Target, 4-oxalocrotonate tautomerase from Pseudomonadota: MPFIDVKVAGRPLEPQQVAHLQKGVTALMAEVLGKVGPLVGVLVEQVPLAAWSVGGEPVRRVAQVDAIVSAGTNTPEQKARFIAETAQLLRSVLGPELSEICYVVVHEVPKDSWGYDGLTQARRAQEAARR

Starting design, an 89-residue minibinder: MRRRKLSKEEQRALVKELLDELEREIEANGGELDEEAAKAVFEEAFVNHGINVYIFYYFLHRKFPLDVVIIFDKLFDEALARGERYPYQ

Predicted complex (target, then binder):
């Protein structure tokens, strides 16, 4: 039941580019990390380019992806594949001006430390096991 | 006609095949996607075989540019407006 934040700076995104990022990341979470696609939350944030630097210098196009998943639910191989393929998606949507220094981070959070709709992921795992 | 439910591995293979054929049709059509060809792919994947939406989109995004992907987004929106439901598992 992951959440992903995609921050993008540079030329404003067209609505279709935003949708492409949202659907593409959701498909990666489902197909690569084995998450339940309908429960994947995605936020695309368009931030001011002036607020972002790489190596202390301005850039023309940059992004970051922060994905939150439950700890113990993905192998190192799945995470490496997700990082690589998310970078490919970012490049395909955002174009050749995209900085090479764009981080894709998989945040592995203990199940009792996050949740949705007022229940921890640990509690949701317990409820799923009883069904 | 609907066939038996495909395994996810079988679904991945079918999607790759359908999208390879669509790519060949686009190339044969001077680089332009025929909407009827996209509809045929959509129907074969989802109506006939019940392909998982995320498997389909995973391969679609990897193979095609945004302008092709948008056509499938439109087809999904139209299907949902008709009350159709497609698998997410």
């Amino acid at each position: 039941m992951p959440f992903i934040d995609v921050k993008v700076a540079g030329r404003p995104l067209e609505p279709q580019q935003v949708a492409h990022l949202q659907k593409g990341v959701t498909a990666l979470m489902a197909e690569v990390l084995g998450k339940v696609g309908p429960l994947v939350g995605v936020l695309v944030e368009q931030v001011p380019l002036a607020a972002w630097s790489v190596g202390g210098e301005p850039v023309r196009r940059v992004a970051q992806v922060d994905a939150i998943v439950s700890a113990g639910t993905n192998t190192p191989e799945q995470k490496a594949r997700f990082i690589a393929e998310t970078a490919q998606l970012l490049r395909s949507v955002l174009g050749p001006e995209l900085s090479e220094i764009c981080y894709v981070v998989v945040h592995e959070v203990p199940k009792d430390s996050w949740g949705y709709d007022g229940l921890t992921q640990a509690r949701r795992a317990q409820e799923a096991a009883r069904r | 006609m609907r066939r038996r439910k495909l395994s996810k591995e079988e679904q991945r293979a079918l999607v790759k095949e359908l999208l390879d054929e669509l790519e060949r049709e686009i190339e044969a059509n001077g680089g332009e996607l025929d909407e009827e060809a996209a509809k045929a792919v959509f129907e074969e994947a989802f109506v006939n075989h019940g392909i998982n939406v995320y498997i389909f989109y995973y391969f679609l995004h990897r193979k095609f540019p945004l302008d092709v992907v948008i056509i499938f987004d439109k087809l999904f929106d139209e299907a949902l407006a008709r009350g159709e439901r497609y698998p997410y598992q």

The site is a helical surface of the target running from Q16 to V32, together with G37, P38, R81 and E85. The binder covers it mainly with helices 3 and 4. All structures and outcomes here come from a prediction model, and real binding may differ. Each round alters the parent sequence, meaning the best design so far.

Round 1 combines R12A and Y57F. In the parent, R12 on helix 1 forms a salt bridge with target E31, and Y57 on helix 3 rests against target K23. The pair scores below the parent. The model cannot place the variant with confidence, and the cost could come from the missing charge, the missing hydroxyl or both.

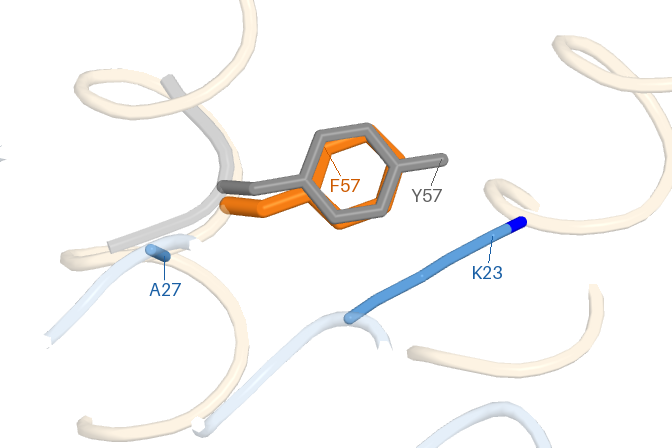
Y57F beside target K23 and A27, with the old side chain gray, the new one orange and target residues blue. Throughout, dashed lines are the polar contacts of just the one model drawn; the description keeps to bonds found in a majority of the models.

Round 2 makes Y58F on helix 3. The tyrosine lies against target L28, E31, V32 and E85 and hydrogen-bonds to R81 and E85. Predicted affinity is lower, and no reliable binding geometry emerges. Phenylalanine keeps the ring, so the hydroxyl and its hydrogen bonds probably help anchor the binder.

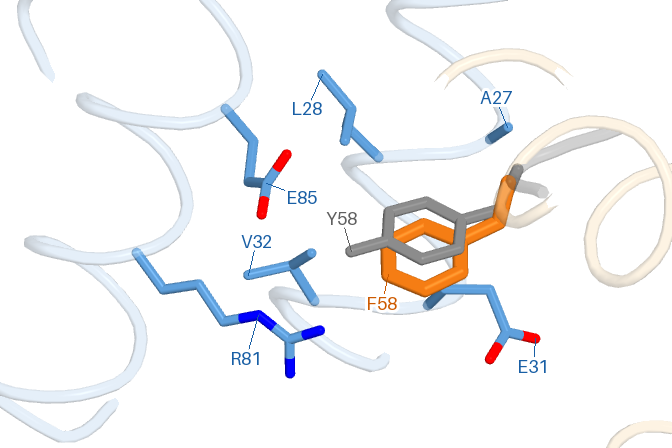
Y58F among target A27, L28, E31, V32, R81 and E85.

Round 3 pairs R62I with L66K. Binder R62 makes a salt bridge to target E85, while L66 on helix 4 touches target H20. The calculation disfavors the variant and leaves its placement uncertain. Removing an ion pair or putting charge at a nonpolar contact could each be responsible.

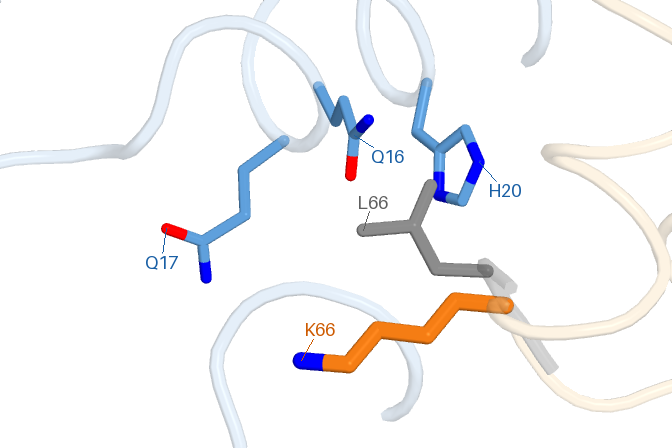
L66K near target Q16, Q17 and H20.

Round 4 tries H61M on helix 3, where the histidine hydrogen-bonds to target H20 and sits against H20 and G24. The change is predicted to boost binding and enters the parent sequence. Methionine gives up the hydrogen bond but touches target H20, K23 and G24. A flexible nonpolar chain may fit the surface over the glycine better than a rigid ring does.

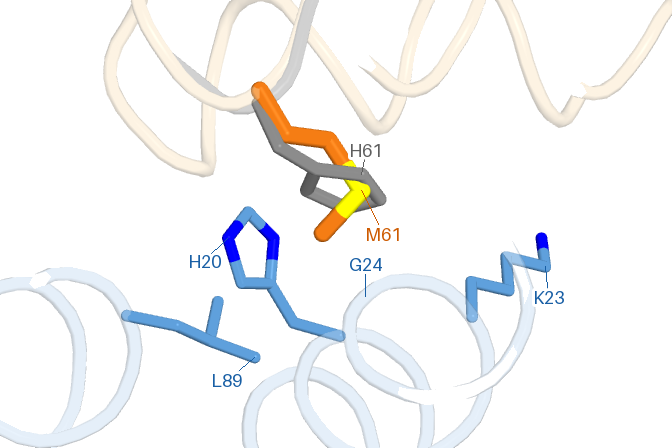
H61M with target H20, K23, G24 and L89.

Round 5 is Y54H, replacing a helix 3 ring that covers target T26, A27, A30, G37 and P38. It comes out behind in the prediction. Histidine loses A27 and P38, and binder I55 takes over from R12 in lying against target E31. The smaller, more polar ring probably covers this largely nonpolar patch less well.

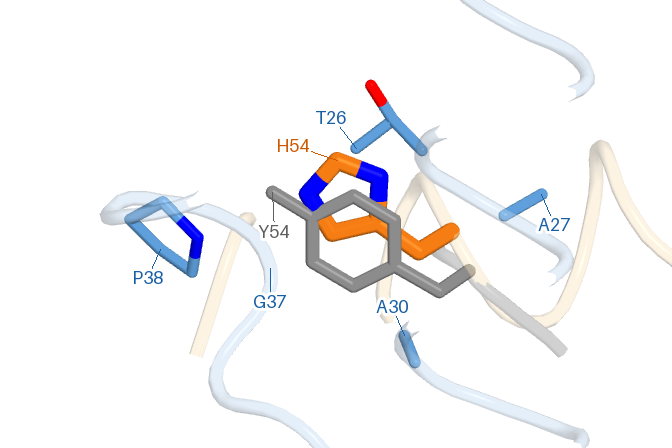
Y54H against target T26, A27, A30, G37 and P38.

Round 6 introduces D73S on helix 4, where the aspartate forms a salt bridge with target K23. Predicted affinity is much higher, and the change is kept. Serine hydrogen-bonds to K23, while binder Y57 gains contact with target H20 and G24, including a hydrogen bond to H20. The shorter side chain may let Y57 settle in, which would outweigh the lost ion pair.

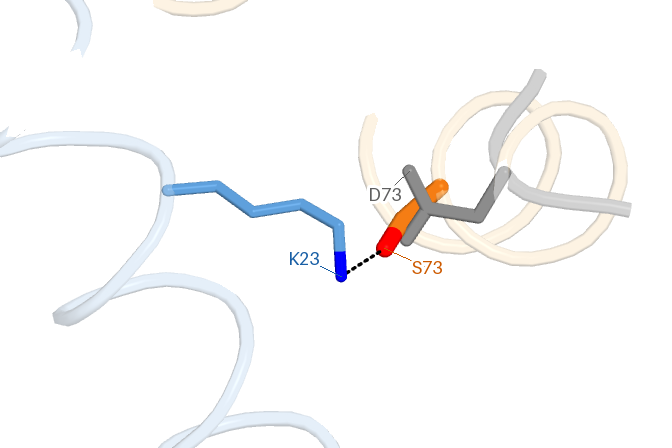
D73S next to target K23.

Round 7 makes Y57E. The tyrosine now spans target H20, K23, G24 and A27, with its hydrogen bond to H20. The variant scores far below the parent. Glutamate only grazes K23 and A27, binder M61 shifts from target L28 to K23, and binder D77 loses a salt bridge to K23. Removing the ring seems to unsettle its neighbors too.

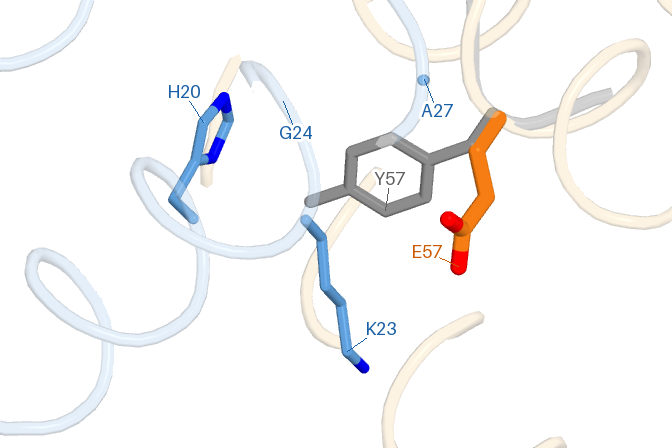
Y57E facing target H20, K23, G24 and A27.

Round 8 joins Y57F, which removes the hydroxyl bonded to target H20, with Y88Q, at a loop residue touching target P38. The pair is strongly disfavored by the calculation. Q88 still reaches P38, but F57 holds no stable contact. Binder M61 also leaves target L28, and binder S73 loses its hydrogen bond to target K23. This points toward position 57, though the two changes are not separated.

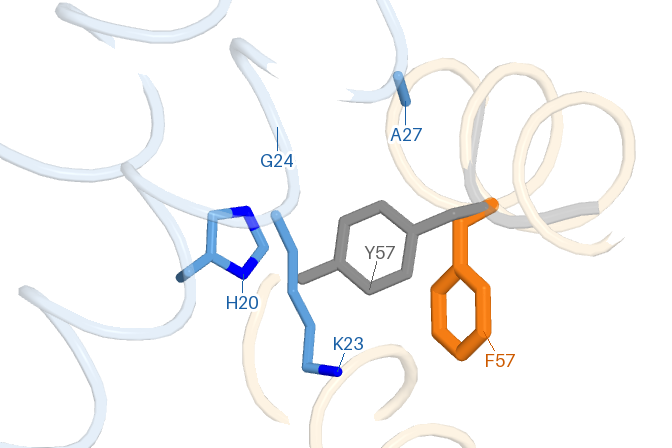
Y57F alongside target H20, K23, G24 and A27.

Round 9 tests Y88L alone, at that same contact with target P38. Predicted affinity is about unchanged, so the parent stays. Leucine also touches P38, suggesting that this loop position does not need an aromatic ring.

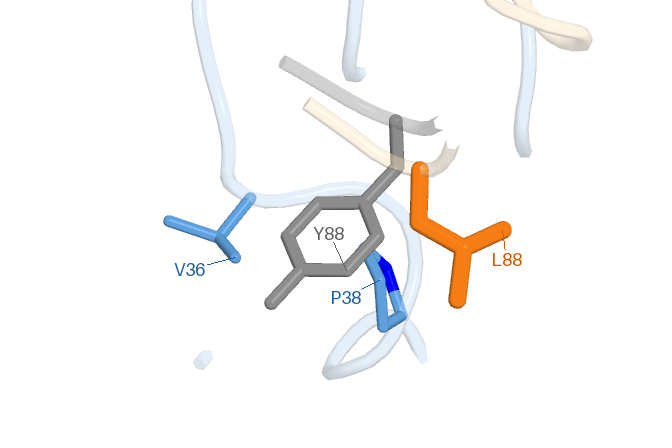
Y88L near target V36 and P38.

Round 10 brings L75Y and F76M to helix 4. L75 has no lasting contact with the target, and F76 just brushes target K23. The pair comes out ahead in the prediction, and both changes are carried forward. Neither new residue steadily touches the target, so the contacts do not explain the gain, and neither change can be credited alone.

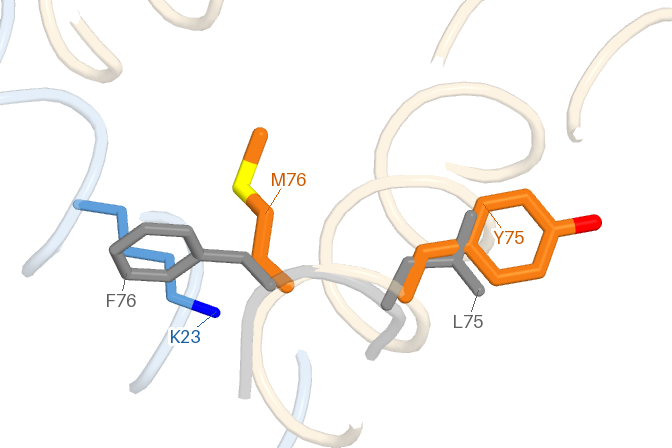
F76M and L75Y, shown with target K23.

Round 11 places V69P in helix 4, where valine leans on target H20. The variant scores about level with the parent and is set aside. Proline keeps that contact. Binder L66 and M76 pick up target V93 and K23, respectively, while binder M61 loses target H20, and these shifts may offset each other.

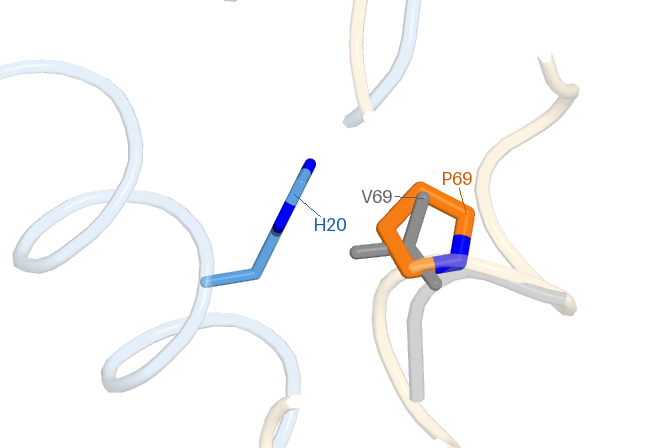
V69P beside target H20.

Round 12 tries S73N, replacing the serine that hydrogen-bonds to target K23. It is predicted to diminish binding sharply. Asparagine touches K23 without the hydrogen bond, and binder Y57 loses its hold on target H20 and G24. Asparagine and aspartate are similar in size, and Y57 lacks these contacts with either, so bulk at position 73 is the likely problem.

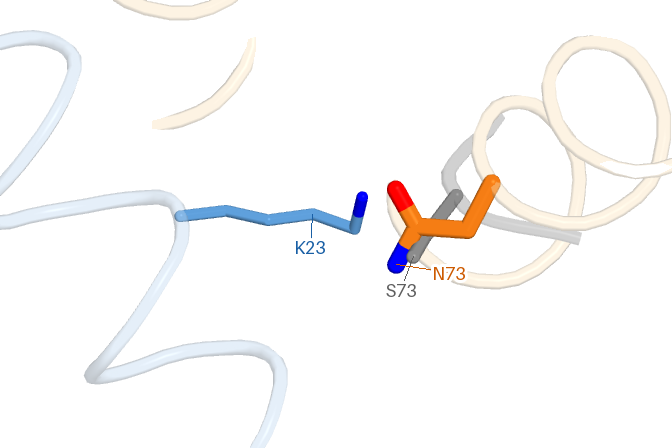
S73N with target K23.

Round 13 makes D77R, at the binder aspartate that pairs with target K23. Predicted affinity is much lower. Arginine puts a positive charge near the lysine, probably turning attraction into repulsion. Binder M61 also slips away from target H20.

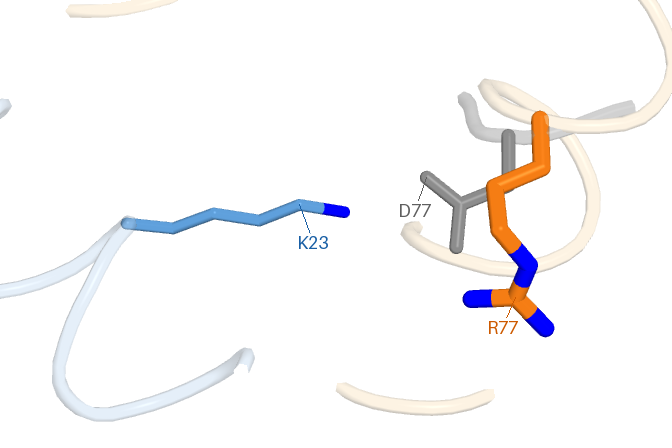
D77R near target K23.

Round 14 combines M1G and F59A. The binder's N-terminal M1 makes no consistent contact, and F59 on helix 3 only skims target E31. The calculation shows no real preference, and the parent is retained. Neither replacement engages the target, and binder I55 replaces R12 against the side of target E31. Both changed positions appear peripheral.

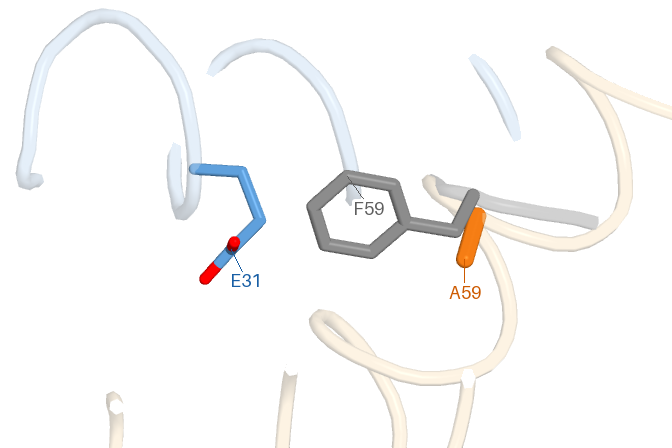
F59A beside target E31.

Round 15 is R62K. The arginine lies along target E85, forms a salt bridge with it and hydrogen-bonds to target Q88. The prediction is roughly a tie, so R62 remains. Lysine preserves only the salt bridge, suggesting that positive charge is the main requirement here.

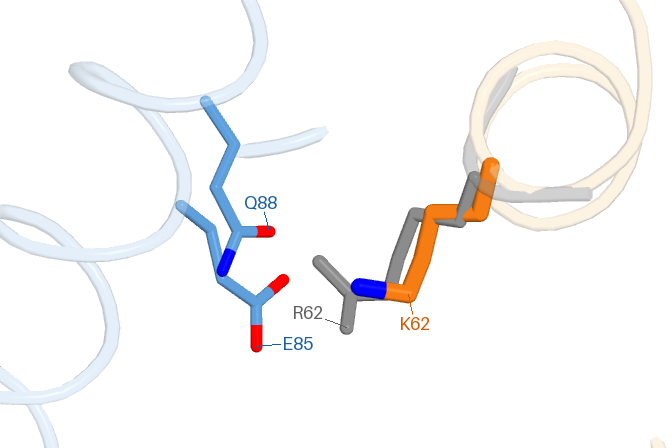
R62K with target E85 and Q88.

Round 16 tests Y57L, again replacing the ring that lies across target H20, K23, G24 and A27. It comes out far behind in the prediction. Leucine makes only a glancing contact with A27, and binder R12, M61 and R62 lose close packing against target E31, L28 and E85, respectively. Nonpolar character alone seems unable to replace tyrosine's reach and hydroxyl.

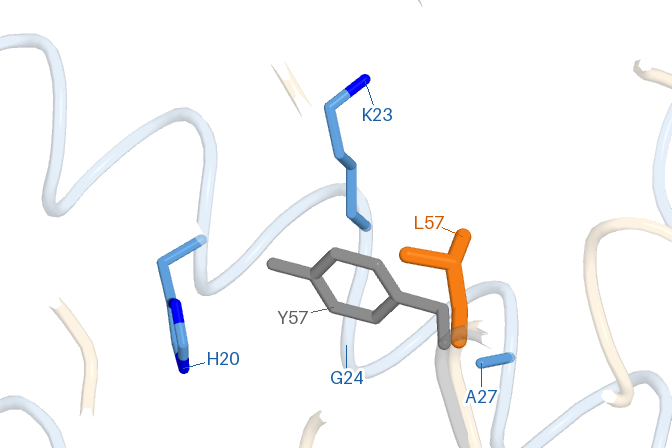
Y57L opposite target H20, K23, G24 and A27.

The best design carries H61M, D73S, L75Y and F76M. Its predicted affinity is far higher than that of the starting design, and its interface is modelled with confidence.

Final sequence: MRRRKLSKEEQRALVKELLDELEREIEANGGELDEEAAKAVFEEAFVNHGINVYIFYYFLMRKFPLDVVIIFSKYMDEALARGERYPYQ

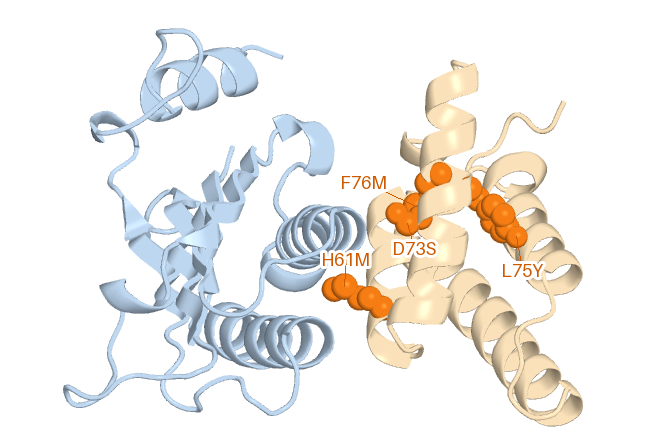
The whole final complex, with the target pale blue, the binder pale orange and side chains that differ from the start as orange spheres.

Against this target, the predictions favor a binder built around tyrosines on helix 3. Y54 covers the target patch from T26 to A30 along with G37 and P38. Y57 lies over target K23, G24 and A27 and hydrogen-bonds to H20, while Y58 sits on target L28 and V32 and offers its hydroxyl to R81 and E85. Beside them, flexible methionine is preferred to histidine at binder position 61.

Around that core, the calculation favors a small hydrogen-bonding serine at binder position 73 and an acid at 77, both facing target K23. Arginine or lysine at binder position 62 suits target E85. Binder R12 pairs with target E31, although its separate contribution is untested. Binder positions 1, 59, 69 and 88 tolerate the replacements tried. The predictions argue against replacing the interface tyrosines at 54, 57 and 58, enlarging residue 73 even to make a salt bridge, and placing positive charge next to target K23.